Interviewer: The target is a HEPN domain-containing protein from Chitinophaga silvatica, with this sequence: MSCLKIKSEINFNAARHLQMKYYYPSVVHCAYYSCIQLMRHVLIFNIGLSDRQMEEDRKEYYPSLGVHQYLIERLTLELQNGDCDWKKFHNEIEELRKLRTRSDYQDKVISENNSQRSIILCYSIINCLKTFFIQDSVKSI

The starting minibinder is: DSRPVRVFRTFLNFLKEEAAKAKTPQELEALIEALKQDIGMYKEEAKNSKDPEEKKELNELIAEAKQALAEVERQLAELLANQ

This is the structural model for those sequences.
């Protein structure tokens, strides 16, 4: 199991515990980075792109996108090719990214409901990625 | 409902909805892990609660989640047996 996949699991568990502590902006942050870390894991280990290849691919074909947006669009393309509900994935991760922008950078309150929504989005996104890309027989890890 | 119970109930209901839709071993395994984590969190909250009514509600949540877990485990076993 990669360190990225382990860190993703840690961040999801942290989000669940922070929710009980009323630390709502931190819940959103952890939920978002749980998704980012697993998305990077999928691209590197299941799709087989190096960090350098992803940077070159982004600069050449996605020059208007930041690193996180590149991950989202690149994985959405893979889901489009794979006969799955790519629209749901894209909508959910974009909603979570907007919540993270609000929680990390904007002078706005993060409610309990916003925070709970981020946990639900995170679970759904993680489950989609595991089901579609990580279903290989890596049973021992 | 106390706040811990309400927060836990919301996510448990979401997991039950996901269980009704689940079609693959991977989805069922994810549900098993999430339900086990939830039960652990409910038990810890119940242990630390100073409100007898809240403890009672948390114990009811534990029982409900254990029932959901057992059902998902049966579904996984049945699915694997039919492969």
């Amino acid at each position: 199991m990669s360190c990225l996949k382990i860190k993703s699991e840690i961040n999801f568990n942290a989000a669940r515990h922070l929710q009980m502590k009323y630390y709502y902006p931190s819940v959103v942050h952890c939920a978002y980075y749980s998704c980012i870390q697993l998305m990077r894991h999928v691209l590197i280990f299941n799709i087989g792109l190096s960090d350098r290849q992803m940077e070159e691919d982004r600069k050449e074909y996605y020059p208007s996108l930041g690193v996180h947006q590149y991950l989202i669009e690149r994985l959405t393309l893979e889901l489009q090719n794979g006969d799955c509900d790519w629209k749901k994935f894209h909508n959910e991760i974009e909603e979570l990214r907007k919540l993270r922008t609000r929680s990390d950078y904007q002078d706005k309150v993060i409610s309990e409901n916003n925070s709970q929504r981020s946990i639900i989005l995170c679970y759904s996104i993680i489950n989609c990625l595991k089901t579609f890309f990580i279903q290989d027989s890596v049973k021992s890890i | 409902d106390s706040r811990p119970v309400r927060v836990f109930r919301t996510f448990l209901n979401f997991l039950k909805e996901e269980a009704a839709k689940a079609k693959t071993p991977q989805e069922l395994e994810a549900l098993i892990e999430a339900l086990k984590q939830d039960i652990g969190m409910y038990k810890e909250e119940a242990k630390n609660s100073k409100d007898p009514e809240e403890k009672k509600e948390l114990n009811e949540l534990i029982a409900e989640a254990k029932q959901a877990l057992a059902e998902v485990e049966r579904q996984l076993a049945e699915l694997l047996a039919n492969q």

Designer: Every structure and change in binding here is a computed prediction, unconfirmed by measurement.

Interviewer: The first step pairs F11Y with E18P in the binder's first helix. What happens?

Designer: Predicted binding is greatly reduced, and neither swap is kept. The binder's Phe11 nestles against the target's Arg16, Ile119, Ile120 and Tyr123, while Glu18 only grazes Tyr123. The variant has no reliable placement. A hydroxyl may suit that greasy patch poorly, or proline may disrupt the helix.

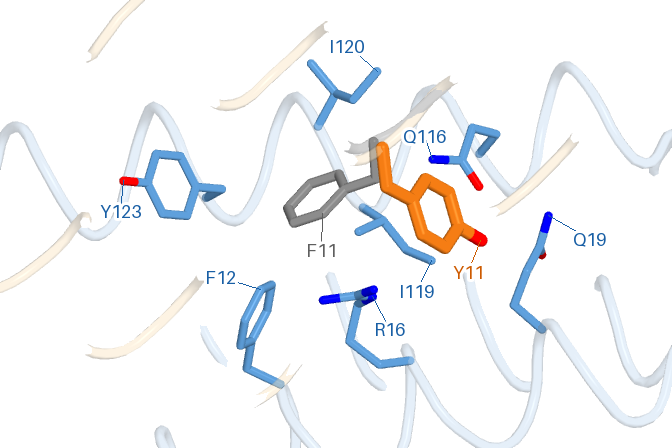
F11Y, laid onto the earlier design's pose, is shown near Arg16, Ile119, Ile120 and Tyr123, with the old side chain gray, the new one orange and target residues blue. In every panel, a dashed line is a polar contact in that particular model; some don't hold up in repeat predictions, and the text doesn't count them.

Interviewer: How about V7R in the first helix with M41Q in the second?

Designer: Predicted binding is reduced, so both are dropped. Val7 rests on the target's Gln19 and Met20, and Met41 on its Arg16 and His17. The variant's position is uncertain. Both swaps make a nonpolar contact polar, so either could be responsible.

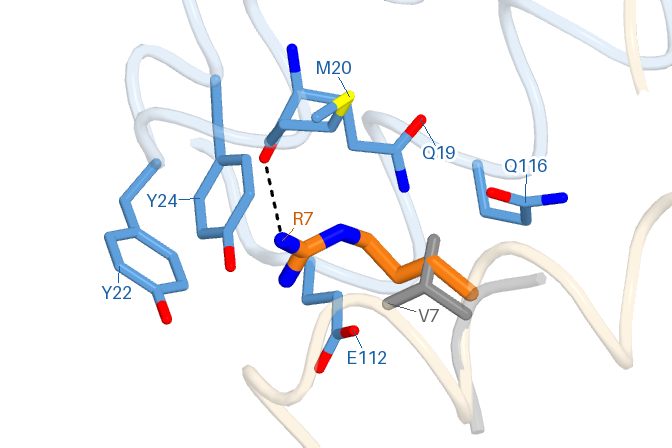
V7R is shown with the target's Gln19, Met20, Tyr22 and Glu112.

Interviewer: What does F8L do in the first helix?

Designer: It improves predicted binding, and this becomes the parent sequence. Leucine lies against the target's Met20, as phenylalanine does. Farther off, the binder's Gln26 and Glu29 gain contact with the target's Thr131 and Val138, respectively. The smaller side chain may let the binder settle differently.

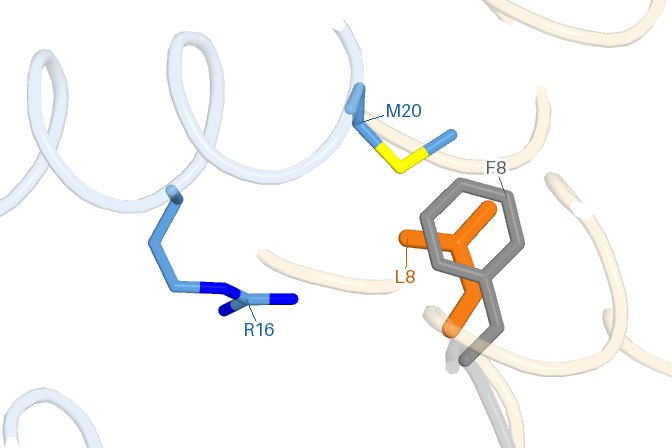
F8L is shown with the target's Arg16 and Met20.

Interviewer: And E45M, in the second helix?

Designer: The swap reduces predicted binding and is set aside. Glu45 hardly reaches the target's Met20. Methionine does press against it, but the binder's Val7 loses its own contact there, suggesting that the two compete for one surface.

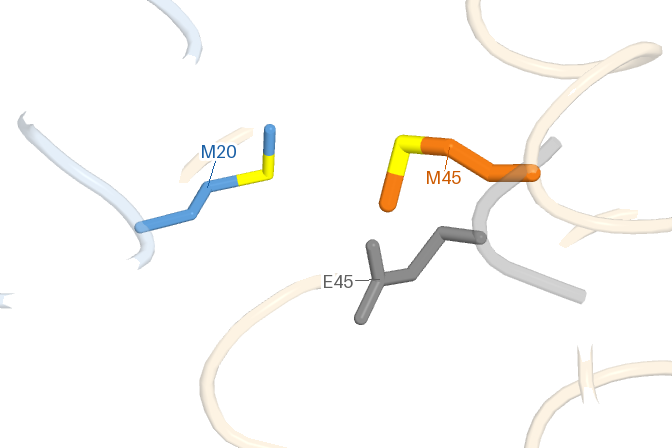
E45M is shown with the target's Met20.

Interviewer: What comes of M41A?

Designer: Predicted binding is sharply reduced, so Met41 stays. Methionine reaches the target's Arg16 and His17, whereas alanine holds no lasting contact. The binder's Val7 gains Gln19, but Arg3 loses its hydrogen bonds to the backbone of Gln19 and Met20, and Pro4 comes off Met20. The long side chain seems to help seat the neighboring helix too.

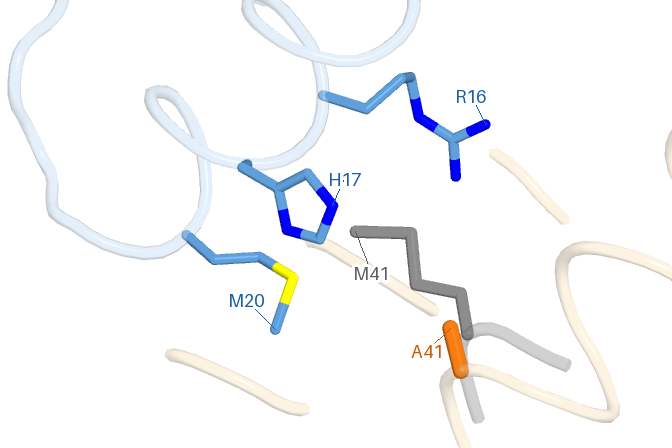
M41A is shown with the target's Arg16, His17 and Met20.

Interviewer: Next come R6F and F11D, both in the first helix.

Designer: Together they leave predicted binding greatly reduced, and the parent sequence stands. Arg6 forms a salt bridge with the target's Glu112, which phenylalanine cannot do. Aspartate puts a charge where Phe11 meets Ile119 and Ile120. Either could explain why the variant has no dependable pose.

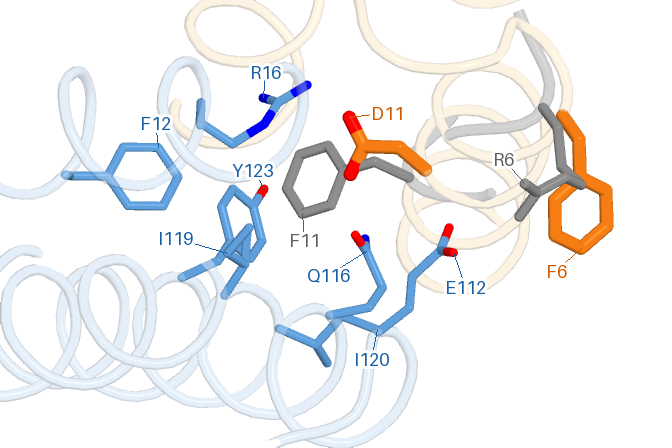
F11D and R6F, laid onto the earlier design's pose, are shown with the target's Arg16, Glu112, Ile119, Ile120 and Tyr123.

Interviewer: What about F11H alone?

Designer: Predicted binding is again greatly reduced, and Phe11 stays. Its fit against the target's Arg16, Ile119, Ile120 and Tyr123 gives way to an uncertain placement of the binder. Histidine is also a ring, but smaller and more polar, so this site probably needs nonpolar bulk.

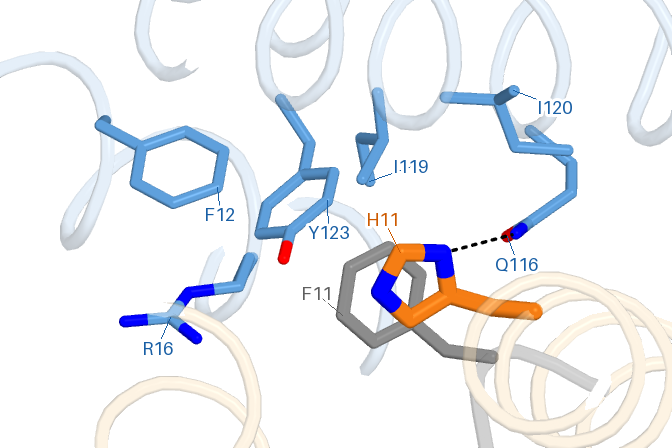
F11H is shown with the target's Arg16, Ile119, Ile120 and Tyr123.

Interviewer: How does L31R fare in the second helix?

Designer: With predicted binding reduced, it is not kept. Leucine skims the target's Tyr123, and arginine only skims Tyr123 and Asn127. The binder's Val7 picks up Gln19, but Arg3 loses its bonds to the backbone of Gln19 and Met20. The new charge finds no partner and may shift the binder.

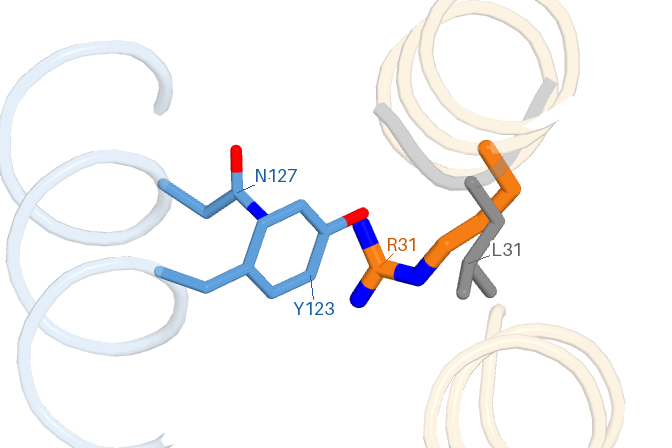
L31R is shown with the target's Tyr123 and Asn127.

Interviewer: And R3H, at the start of the first helix?

Designer: Predicted binding is greatly improved, giving a new parent sequence. Arginine hydrogen-bonds to the target's Tyr24 and the backbone of Gln19 and Met20, and leans on Tyr22. Histidine keeps the Gln19 bond and the Tyr22 contact, and rests against Met20. The binder's Val7 gains Gln19, while Glu29 loses Val138 and Ala34 loses Tyr123. A compact ring may fit this spot more snugly than a long, flexible chain.

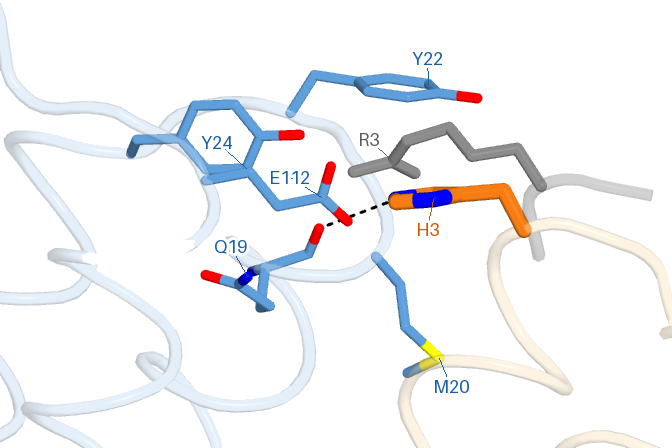
R3H is shown with the target's Gln19, Met20, Tyr22 and Tyr24.

Interviewer: The next step combines A30V and Q37R in the second helix.

Designer: The pair improves predicted binding, and both join the parent sequence. Ala30 only brushes the target's Asn127, Lys130 and Thr131, while the larger valine sits firmly against them. Gln37 grazes Lys130, whereas arginine lies on Phe12, albeit near the like charges of Arg16 and Lys130. Added packing may outweigh that repulsion, but neither swap can be credited alone.

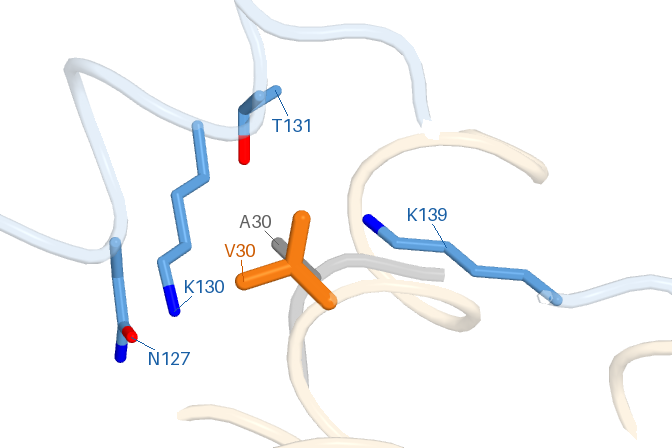
A30V is shown with the target's Asn127, Lys130 and Thr131.

Interviewer: What does L8M bring?

Designer: A large reduction in predicted binding, so Leu8 remains. Both side chains lie against the target's Met20, and the contacts don't explain the difference.

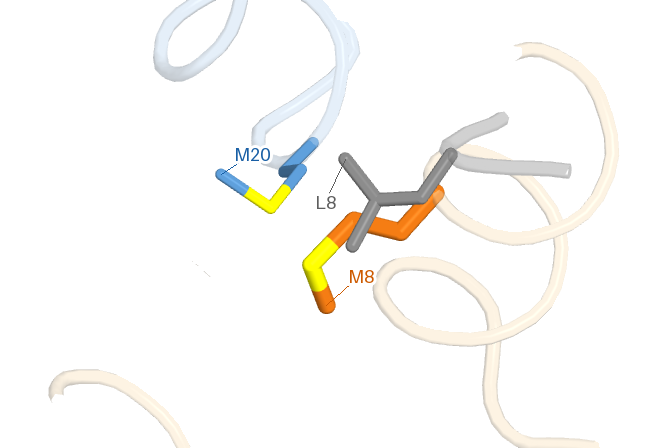
L8M is shown with the target's Met20.

Interviewer: And L8Y together with R37E?

Designer: Predicted binding is greatly reduced, and both are discarded. Tyr8 still meets the target's Met20. Glu37 gives up arginine's contact with Phe12 and only grazes Asn13, forming no salt bridge with the nearby positive residues. The binder's Phe11 gains Ile120, while Glu45 loses the Met20 contact it has in this parent sequence. Tyrosine's bulk or the loss of Phe12 could be to blame.

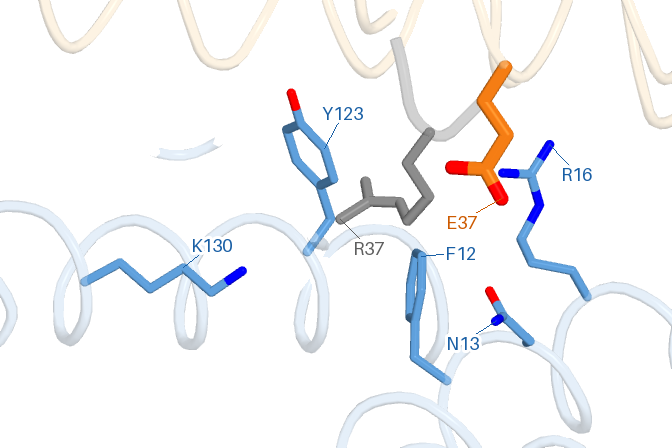
R37E is shown with the target's Phe12, Asn13, Arg16 and Lys130.

Interviewer: What happens with F11L and R37D?

Designer: They reduce predicted binding, and the parent sequence holds. Leu11 keeps the target's Arg16 and Ile119 but loses Tyr123. Asp37 leaves Phe12 and finds no stable partner, though the binder's Glu45 gains a hydrogen bond to His17. Both new side chains are smaller, so lost packing at either site is a plausible cause.

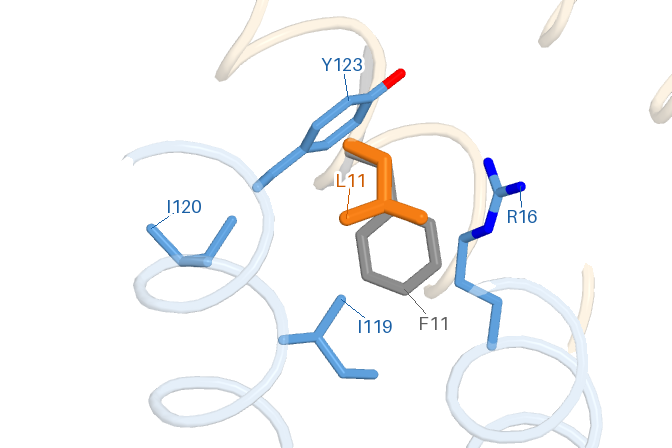
F11L is shown with the target's Arg16, Ile119, Ile120 and Tyr123.

Interviewer: What about D38N, in the second helix?

Designer: Predicted binding is strongly reduced, so Asp38 stays. Aspartate forms a salt bridge with the target's Arg16 and both hydrogen-bonds to Tyr123 and rests against it. Asparagine is left with a faint touch on Arg16. As the two are similar in size, the negative charge is probably what matters.

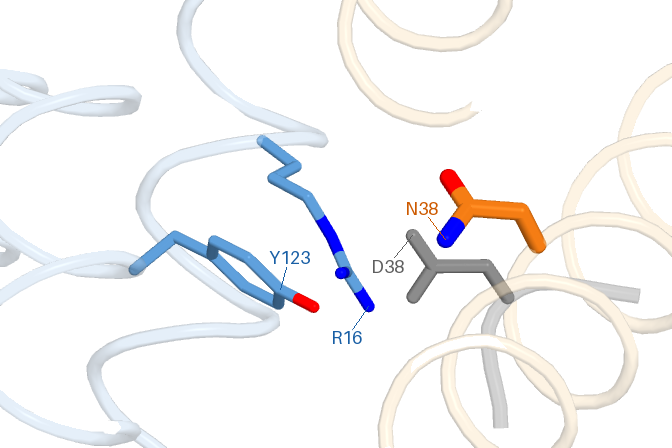
D38N is shown with the target's Arg16 and Tyr123.

Interviewer: And E18D, in the first helix?

Designer: That greatly reduces predicted binding and is not carried forward. In this parent sequence, Glu18 just brushes the target's Lys88. Aspartate instead touches and hydrogen-bonds to Tyr123, while the binder's Thr10 loses Gln116. The new bond may come at the cost of a shifted helix, though the contacts hardly explain so large a drop.

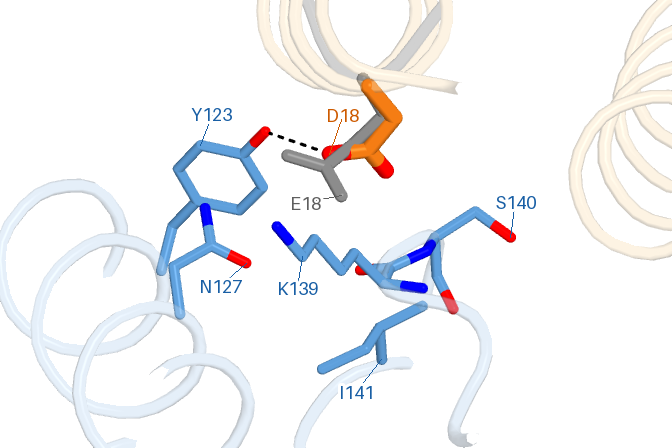
E18D, with the old binder laid onto the new pose, is shown near the target's Tyr123 and Asn127.

Interviewer: What does H3R do?

Designer: Predicted binding is greatly reduced, so His3 is retained. Arginine keeps the target's Tyr22 and adds a hydrogen bond to Tyr24 and a salt bridge with Glu112. However, it gives up histidine's contact with Met20 and its bond to the Gln19 backbone. As with R3H, a close fit against Met20 and Tyr22 seems worth more than extra polar links.

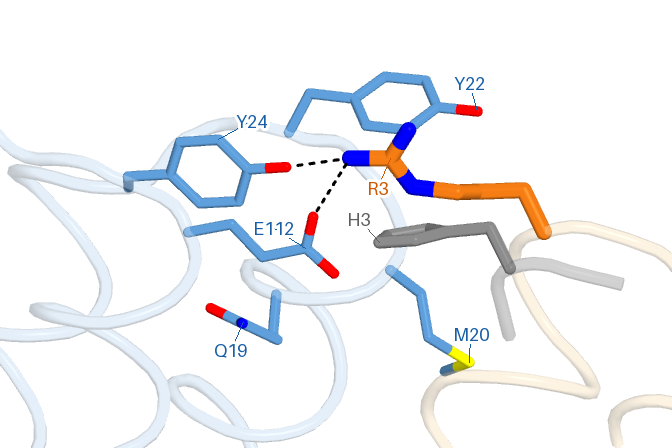
H3R is shown with the target's Gln19, Met20, Tyr22, Tyr24 and Glu112.

Interviewer: How do F11R and Q26N fare, one in each helix?

Designer: They reduce predicted binding steeply, and neither is kept. Phe11 sits against the target's Arg16, Ile119 and Tyr123, while Gln26 scarcely reaches Thr131. The variant cannot be placed reliably. A positive charge on a greasy patch beside Arg16 is the likelier cause, but this step doesn't isolate it.

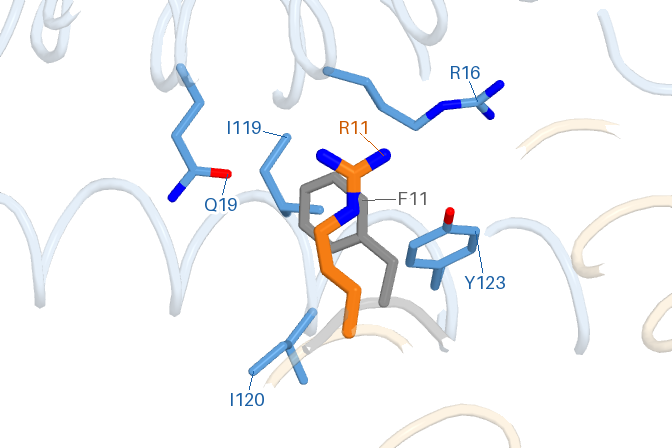
F11R is shown with the target's Arg16, Ile119, Ile120 and Tyr123.

Interviewer: And P4I in the first helix, with V30L in the second?

Designer: Predicted binding is reduced, and both are dropped. Ile4 meets the target's Met20, as proline does. Leu30 keeps Lys130 and Thr131 but loses Asn127, while the binder's Gln26 gains contact with Thr131 and a hydrogen bond to its backbone. Valine's shape may fit better, or proline may better suit the start of the helix.

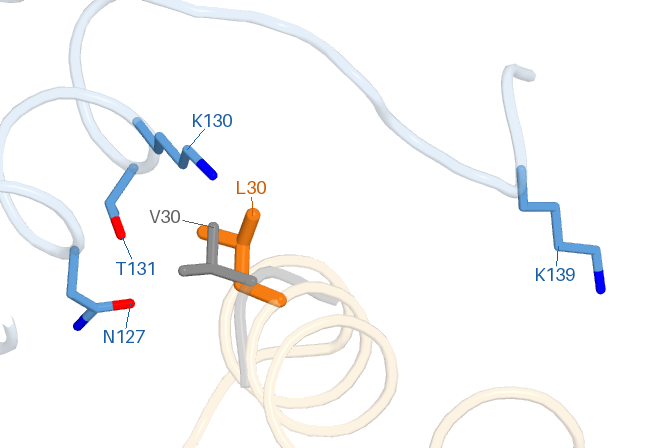
V30L is shown with the target's Asn127, Lys130 and Thr131.

Interviewer: Which design comes out best overall?

Designer: The one carrying R3H, F8L, A30V and Q37R. Its predicted binding is greatly improved over the start, and its interface is modelled with confidence. Its sequence is: DSHPVRVLRTFLNFLKEEAAKAKTPQELEVLIEALKRDIGMYKEEAKNSKDPEEKKELNELIAEAKQALAEVERQLAELLANQ

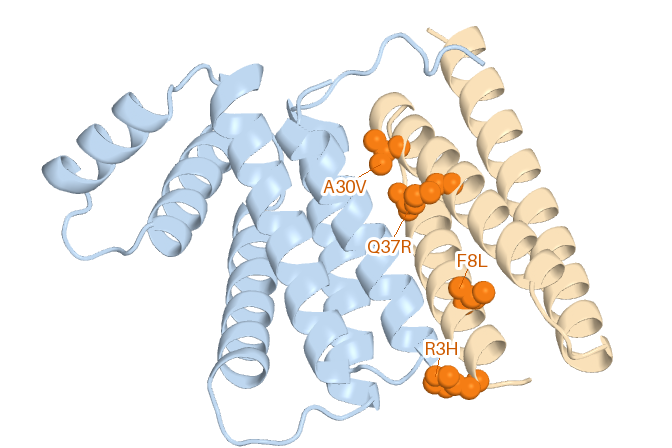
The whole final complex is shown with the target pale blue, the binder pale orange and the side chains that differ from the start as orange spheres.

Interviewer: So what does this target want from a binder?

Designer: The predictions favor close, largely nonpolar packing around the target's Met20. The binder supplies histidine at position 3, which also bonds to the Gln19 backbone, and leucine at 8, alongside Pro4 and Val7. The patch around the target's Ile119, Ile120 and Tyr123 suits large nonpolar side chains, notably the binder's Phe11, with Phe14 and Leu15 present but never varied.

On the second helix, they favor a negative charge at 38, facing the target's Arg16 and Tyr123, and a long nonpolar side chain at 41, over Arg16 and His17. Valine at 30, against Asn127, Lys130 and Thr131, and arginine at 37, against Phe12, are favored as a pair.

The predictions argue against polar residues at 11, neutralizing Asp38, trimming Met41 or Glu18, arginine at 3 or 31, and methionine at 8 or 45. An extra hydrogen bond or salt bridge is a poor guide here when it comes at the expense of existing packing.